# Reading a Nanobody Interface One Edit at a Time

The target is a DUF6758 family protein from the bacterium Blastococcus, and the sequence used here may be only one of its domains. The binder is a nanobody, a single antibody domain of 113 residues. Nothing here was made or tested in a lab: the structures and the binding effects are all computed.

Target sequence: MSASPVCPRCGEPLAVRHGSEAHAWCHVHGAVTPLHHTALVAHDAIAAVTADARVPAWVPDPVPPGWAVTGLAWGGEPNARAIVVDCAGPGPLGGAAELVLVAEEPGTGVGCGYAGLPGLDPGDVISGPSSVGVEAAGQHAPLWAVPTREDRAAFVGEAYGVWLWLVMWPMSAAWLLVEELRLLDLRERIYPDLPLGPVGEHLLPGR

Starting nanobody: DVQLQASGGGSVQAGGSLRLSCVASQNMRNIGQIGWYRQVPGSQRERVALIIDFIILVAGSVEGRFTISRDNAKNSIYLQMNNLKPEDSAVYYCRAFYGGYYWGQGTQVTVSS

Computed backbone of the complex, before any changes:
């Protein structure tokens, strides 16, 4: 997609990095992995982002009733090291809700950016007993609740050797996790009836 | 595994209060998710209130009337139910996540007009 990449930690536009033609410099965070994004989600956009990606592209399977995929974001060249799938729909307690699913190798800062954390990686959040679990492509993945801003519920764990983040707005959207959520990896191209919809409020991090 | 024992049900008139308790057989600090569900005969169990670590979720139908709390020293959670309505009549169950989901036995709550 032709939209300019943003900082994965704060969502601000990127400048040209000294000694490079790439837009990879954040005025707050310095050199970063550029986060590309699109709200024009179609099967060919999904295929392009997931081609030879180093990380999964997670989506709920099934997507909850009334929900749709509303955006994608990704970072890393030539093969994505971080993939973000943005979903939105009716909240469990009414109103609008949004779910961002992040798969990332350590060090991109993408998950922390959506979760509202200042670092690049979850740190010691992943310690002690897990808070919930999901089924990621047939395997159980424990998740830990992330202390962060009160406008969201954030969870992080590890699946298939990389970080897995779930970030939801508002906090009550965490009711989606009452039953173990099942996640499908879009790299496996099992999405003929994937619901698609208009952009949500949280496609970009730092919001 | 974990065993859960719910108690505190009973009969009250509309507008009254009850406090349910659920005691866990495991150290409460090791239970990442625990909460209350309820079931009316002929219906599916519905969510009432839940604690996920530090996140507290309360169903919209009982918001402002019900409060969930945790007491780690007693290995217990509680459901304080105020301003009870006949629609709150149900069997109340506690459920915990501890490497899997575990249910307690139910405790009956009956609210009369």
């Amino acid at each position: 997609m032709s939209a300019s990449p943003v900082c994965p930690r704060c969502g601000e536009p990127l400048a040209v990095r000294h000694g490079s033609e790439a837009h990879a410099w954040c005025h707050v965070h310095g050199a970063v992995t550029p986060l590309h994004h699109t709200a024009l989600v179609a099967h060919d956009a999904i295929a392009a982002v997931t081609a030879d990606a180093r990380v999964p592209a997670w989506v709920p399977d099934p997507v909850p009733p009334g929900w749709a995929v509303t955006g994608l974001a990704w970072g890393g060249e030539p093969n994505a090291r971080a993939i973000v799938v943005d979903c939105a729909g009716p909240g469990p307690l009414g109103g609008a809700a949004e779910l961002v699913l992040v798969a990332e190798e350590p060090g991109t800062g993408v998950g922390c950016g959506y979760a509202g954390l200042p670092g690049l990686d979850p740190g010691d959040v992943i310690s002690g007993p897990s808070s919930v679990g999901v089924e990621a492509a047939g395997q159980h993945a424990p998740l830990w609740a992330v202390p962060t801003r009160e406008d969201r519920a954030a969870f992080v764990g590890e699946a298939y050797g990389v970080w897995l983040w779930l970030v939801m707005w508002p906090m009550s959207a965490a009711w989606l996790l009452v039953e173990e959520l099942r996640l499908l990896d879009l790299r496996e191209r099992i999405y003929p009836d994937l619901p698609l919809g208009p952009v949500g409020e949280h496609l970009l991090p730092g919001r | 595994d974990v065993q859960l024992q719910a108690s505190g049900g009973g009969s009250v008139q509309a507008g009254g209060s009850l406090r349910l308790s659920c005691v866990a057989s495991q150290n409460m600090r090791n239970i990442g998710q625990i909460g209350w569900y309820r079931q009316v005969p002929g219906s599916q169990r519905e969510r009432v209130a839940l604690i996920i670590d530090f996140i507290i979720l309360v169903a919209g139908s009982v918001e402002g009337r019900f409060t969930i709390s945790r007491d780690n020293a007693k290995n217990s959670i509680y459901l304080q139910m105020n301003n009870l309505k006949p629609e709150d009549s149900a069997v109340y169950y506690c459920r915990a996540f501890y490497g899997g989901y575990y249910w307690g036995q139910g405790t009956q709550v009956t609210v009369s007009s």

Residues are numbered sequentially along each chain, not by an antibody scheme.

The site on the target combines helical residues (M171, S172, A174, W175, V178), strand residues (among them S131, V132, H140, A145 and F155) and loops that include L93, P129, P147 and E179. Much of it is nonpolar, with polar groups and exposed backbone in between. In the starting model, the nanobody's CDR2 covers much of this surface: L50 and L57 meet W175, I52 reaches S131, V132 and F155, and I55 sits against F155 and M171. CDR3 adds F97 on S131 and V132, while the framework residue R47 hydrogen-bonds to the backbone of W175.

Each round makes one edit to the parent, the best design so far. An edit is carried forward only if the prediction improves.

## Round 1: CDR2, position 54

What happens if F54, which rests on the target's A145, V146 and P147, becomes leucine? F54→L has little predicted effect on binding, so the parent is unchanged. L54 keeps only a marginal contact with P147, and I52 loses V132. Leucine is smaller and not aromatic, which probably explains the thinner contact, but that loss seems to cost little.

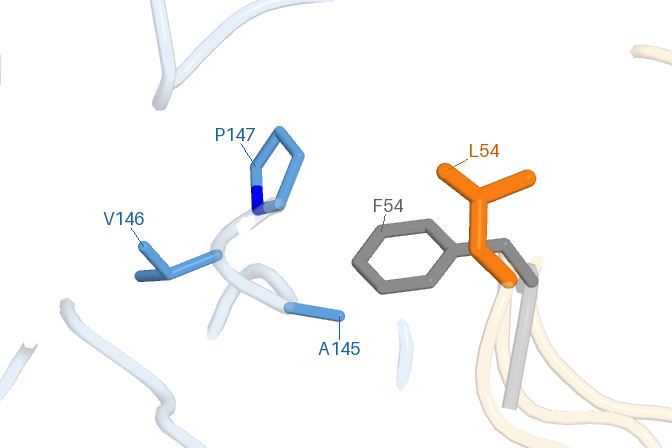
Close-up of F54→L with target residues A145, V146 and P147; the old side chain is gray, the new one orange and the target blue. These views use one predicted model apiece and draw its polar contacts as dashes; the discussion ignores those that don't recur across predictions.

## Round 2: CDR2, position 55

Can I55 give up a little bulk? I55→V is a poorer predicted binder, and isoleucine stays. V55 still touches F155 and M171 and even adds A153, while F97 loses V132. The contact list alone doesn't account for the drop. One possible reason is that valine, one carbon shorter, fills the space less well.

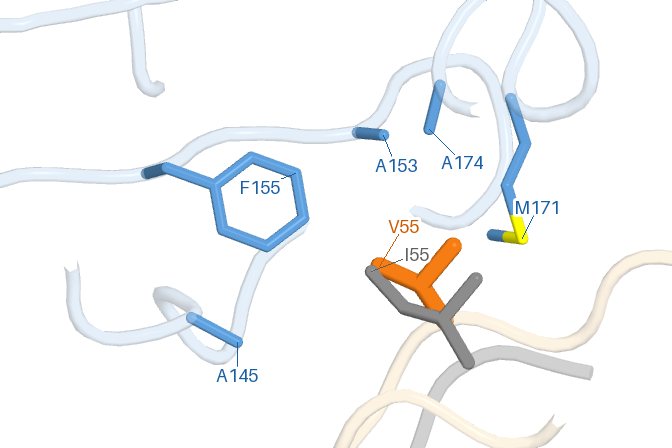
Close-up of I55→V with target residues A145, A153, F155, M171 and A174.

## Round 3: CDR2, position 57

How much does the side chain of L57 matter, given its place against A174 and W175? L57→G is predicted to destabilize the complex strongly, and the parent keeps its leucine. G57 only grazes L93, S172 and W175, and R47 loses its hydrogen bond to the W175 backbone. A new backbone-to-backbone hydrogen bond between the binder's G60 and the target's L93 doesn't make up for this. Glycine has no side chain to cover the nonpolar surface, the likeliest reason for the loss.

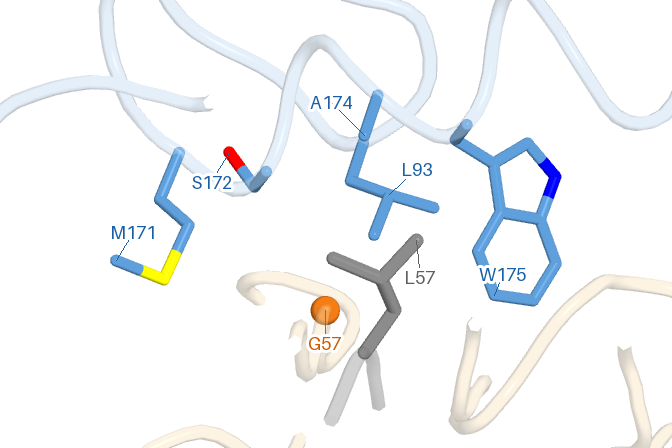
Close-up of L57→G with target residues L93, M171, S172, A174 and W175.

## Round 4: CDR1, position 32

G32 sits at the edge of the interface, just brushing S130 and S131. Would a proline do more there? G32→P is a better predicted binder and becomes the new parent. P32 now rests against P129, S130 and S131. Elsewhere, D53 gains a hydrogen bond to S131 and Y98 reaches P129. Proline offers a nonpolar surface that glycine lacks, which may help against P129.

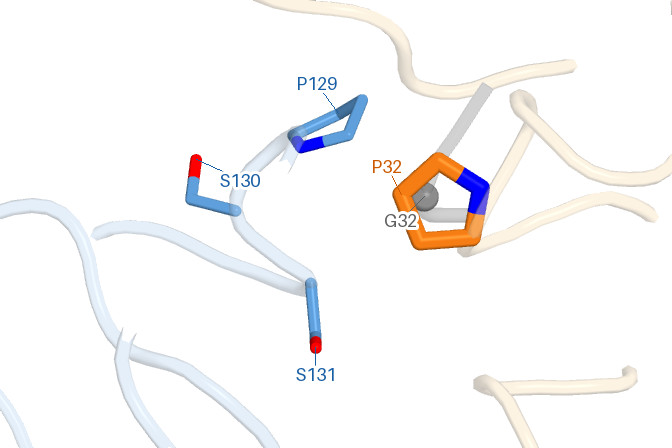
Close-up of G32→P with target residues P129, S130 and S131.

## Round 5: CDR2, position 54 again

With P32 in place, can position 54 take a polar side chain? F54→Q leaves predicted affinity about where it was, and phenylalanine stays in the parent. Q54 loses A145 and V146 and only skims P147. As with leucine, most of the contact goes without a clear penalty, so this patch seems to contribute little.

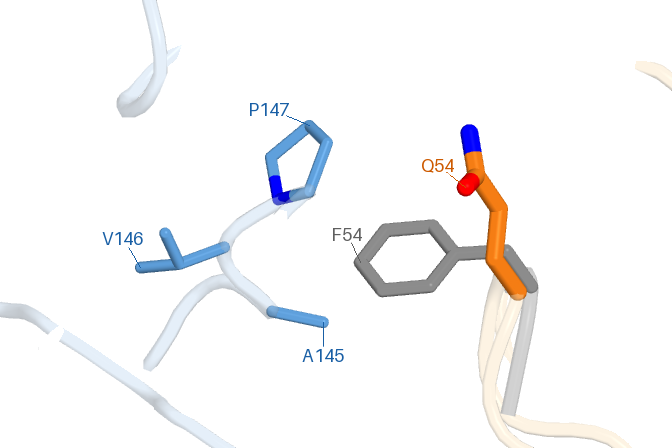
Close-up of F54→Q with target residues A145, V146 and P147.

## Round 6: CDR2, position 50

L50 lies against W175 and V178. Does methionine suit those neighbors? L50→M is predicted to bind more tightly and joins P32 in the parent. M50 touches the same two residues, so its own contacts don't explain the gain. Around it, Y37 picks up a hydrogen bond to E179, and R95 bonds to the backbone of V178. Methionine's longer, more flexible chain may fit this surface a little better, though that is only an inference.

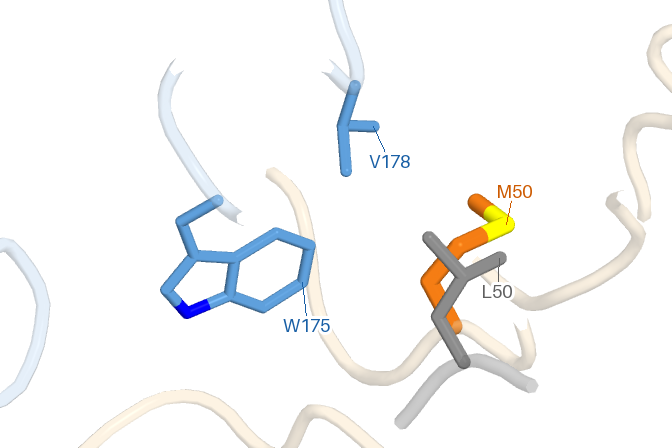
Close-up of L50→M with target residues W175 and V178.

## Round 7: CDR2, position 57 again

Glycine removed the whole side chain at position 57. Is valine, still nonpolar but shorter than leucine, enough? L57→V is expected to reduce affinity greatly, and the parent doesn't change. V57 keeps S172 and W175 but loses A174. I55 gains A153, while P32 loses P129 and I52 loses both S131 and V132. Being nonpolar is evidently not sufficient here; leucine's extra reach probably matters.

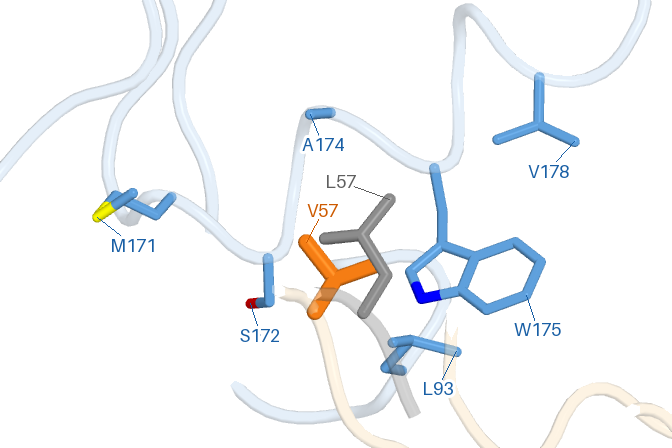
Close-up of L57→V with target residues L93, M171, S172, A174, W175 and V178.

## Round 8: CDR3, position 97

Does the interface need the aromatic ring of F97, which lies on S131 and V132? F97→S comes out roughly level with the parent, which keeps F97. S97 has no lasting contact with the target, and P32 and Y98 both lose P129. In return, R47 reaches L93 and the backbone of P92, and Y37 touches W175. Those new contacts may offset the lost ones.

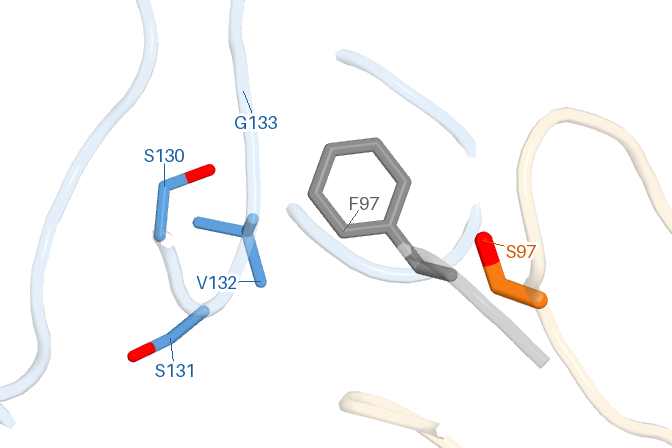
Close-up of F97→S with target residues S130, S131, V132 and G133.

## Round 9: CDR3, position 97, with threonine

Does threonine, slightly larger than serine, change the picture? For F97→T the predicted effect is again close to neutral, and F97 remains. T97 holds no steady contact either. P32 loses P129 and S130, while Q33 gains V132 and R47 again hydrogen-bonds to the backbone of P92. The phenylalanine ring appears to be replaceable, perhaps because neighboring residues compensate.

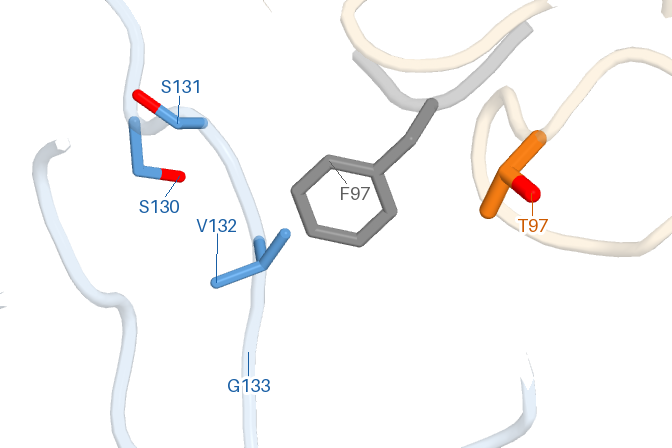
Close-up of F97→T with target residues S130, S131, V132 and G133.

## Round 10: CDR2, position 57, with a polar side chain

Can asparagine, polar but uncharged, stand in for L57? L57→N is predicted to bind more weakly, and the leucine stays. N57 touches L93, S172 and W175 but gives up A174. R47 gains E179 and I55 gains A174, without rescuing the prediction. A polar group is probably a poor match for the nonpolar part of this surface.

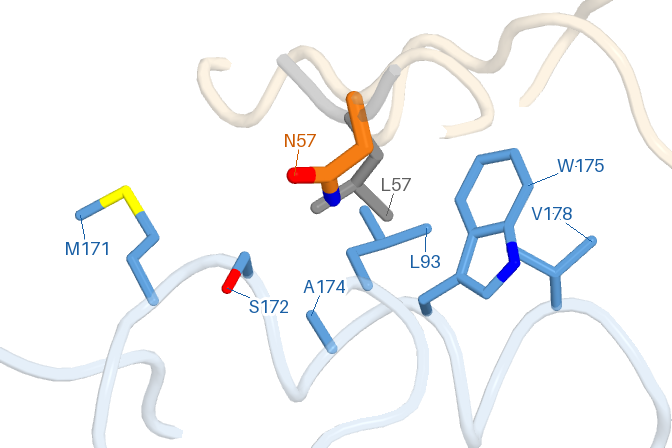
Close-up of L57→N with target residues L93, M171, S172, A174, W175 and V178.

## Round 11: CDR2, position 57, with a charge

And a longer, positively charged side chain? L57→K is a much poorer predicted binder, so the parent stands. The model doesn't settle on a reliable placement for K57, so its contacts can't be read. Setting a charge beside A174 and W175 is a plausible cause.

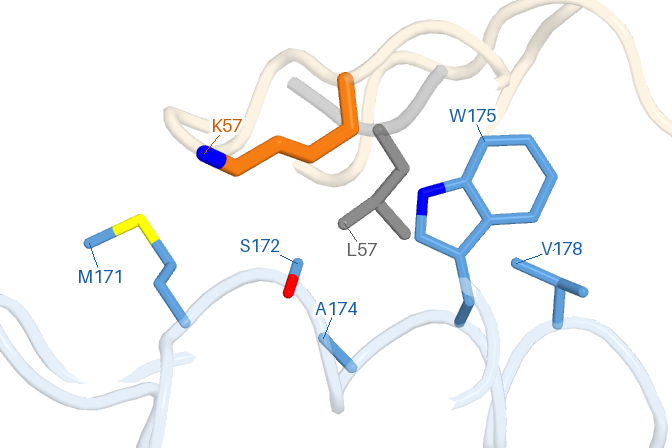
Close-up of L57→K with target residues M171, S172, A174, W175 and V178.

## Round 12: CDR2, position 59

A59 makes only slight contact with L93 and W175. Does added bulk help? A59→V makes no real difference to predicted binding, and alanine stays. V59 does sit more firmly on W175, but extra nonpolar contact doesn't always bring a predicted gain.

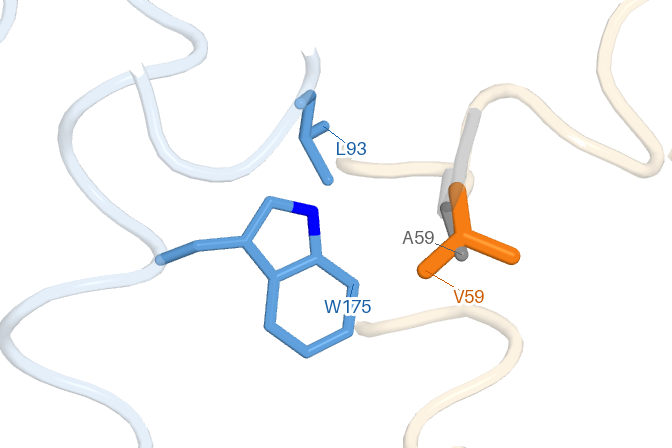
Close-up of A59→V with target residues L93 and W175.

## Round 13: CDR2, position 55 again

Does the parent, now carrying P32 and M50, tolerate valine at position 55? I55→V is once more predicted to weaken binding, and I55 is kept. This time V55 holds M171 but loses F155, in keeping with its shorter side chain.

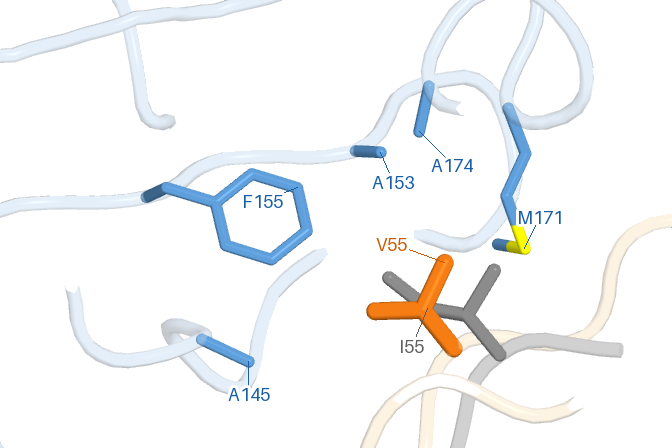
Close-up of I55→V with target residues A145, A153, F155, M171 and A174.

## Round 14: CDR1, position 32 again

Could a hydrogen-bonding side chain replace P32? P32→N is expected to reduce affinity, so proline stays. N32 gains a hydrogen bond to the backbone of S130 and still touches S130 and S131, but it loses P129, as does Y98. The new bond doesn't appear to repay the lost nonpolar contact.

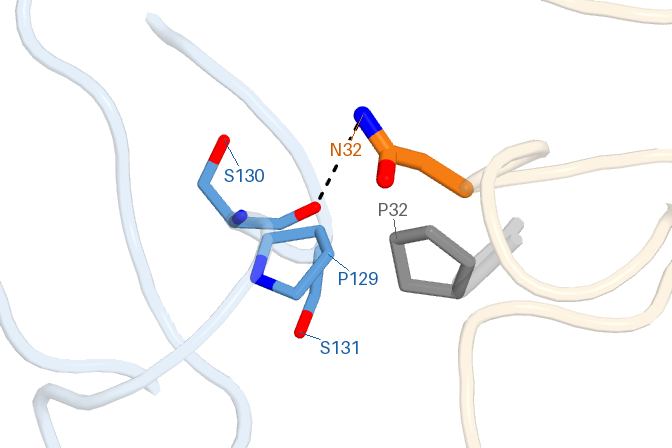
Close-up of P32→N with target residues P129, S130 and S131.

## Round 15: CDR3, position 97, with tyrosine

What if position 97 keeps its ring and gains a hydroxyl? F97→Y is predicted to stabilize the complex, and it enters the parent beside P32 and M50. Y97 retains S131 and V132, adds G133 and forms a hydrogen bond to H140. That polar contact, out of reach for phenylalanine, is a likely source of the gain.

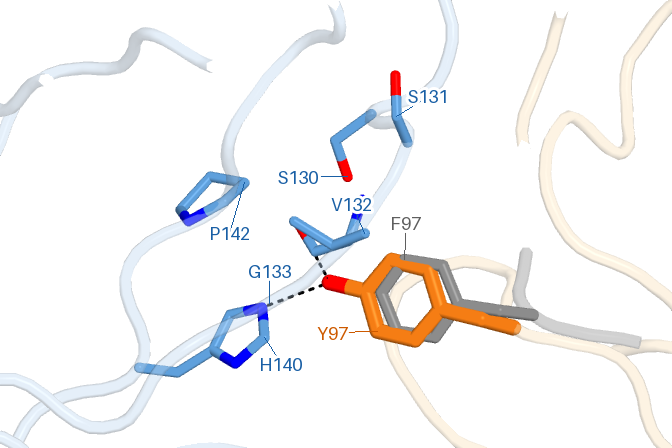
Close-up of F97→Y with target residues S130, S131, V132, G133, H140 and P142.

## Round 16: CDR2, position 52

I52 touches S131, V132 and F155. Can histidine keep those contacts and add a polar one? I52→H is a poorer predicted binder, and isoleucine stays. H52 does hydrogen-bond to S131 and also reaches L177, while R95 forms a salt bridge with E179. However, D53 loses its hydrogen bond to S131, P32 loses S130 and Y97 loses G133. The contacts point both ways and don't settle why the prediction falls.

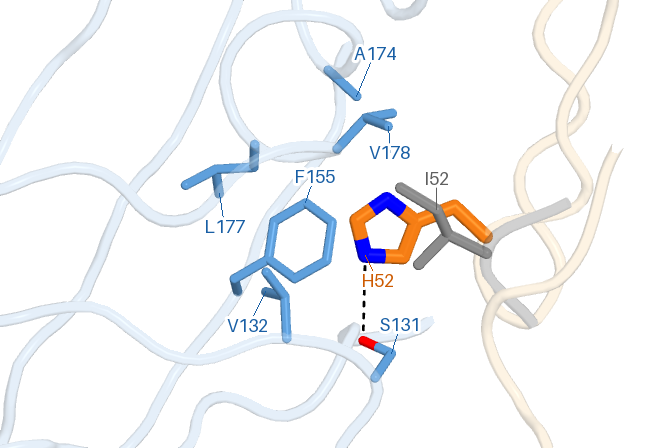
Close-up of I52→H with target residues S131, V132, F155, A174, L177 and V178.

## The best design

The best design carries G32→P, L50→M and F97→Y, and is predicted to bind far more tightly than the starting nanobody.

Final nanobody: DVQLQASGGGSVQAGGSLRLSCVASQNMRNIPQIGWYRQVPGSQRERVAMIIDFIILVAGSVEGRFTISRDNAKNSIYLQMNNLKPEDSAVYYCRAYYGGYYWGQGTQVTVSS

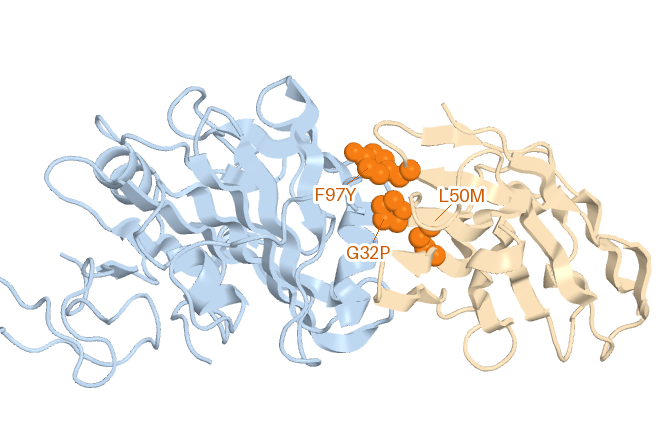
The whole final complex, with the target in pale blue, the binder in pale orange and the side chains that differ from the start as orange spheres.

## What this target wants from a binder

The predictions favor a nonpolar CDR2 core. Position 57 is the most sensitive: leucine, against S172, A174 and W175, outranks glycine, valine, asparagine and lysine, so avoid shortening it or adding polarity or charge. Position 55 favors isoleucine over valine in two different parents, and position 52 favors isoleucine over histidine. At position 50, methionine has the edge over leucine against W175 and V178, for reasons the contacts leave open.

At the edges, position 32 favors proline, beside P129, over both glycine and asparagine. Position 97 favors tyrosine, which can join nonpolar contact to a hydrogen bond with H140; phenylalanine, serine and threonine rank about level below it. Positions 54 and 59 look tolerant of the few changes tried.

R47 and R95, which hydrogen-bond to the backbones of W175 and V178 in the final model, were never varied. They look worth keeping, but their importance is untested even by prediction. The wider caution is that a new hydrogen bond is not a gain in itself: at positions 32 and 52, one arrived alongside weaker predicted binding.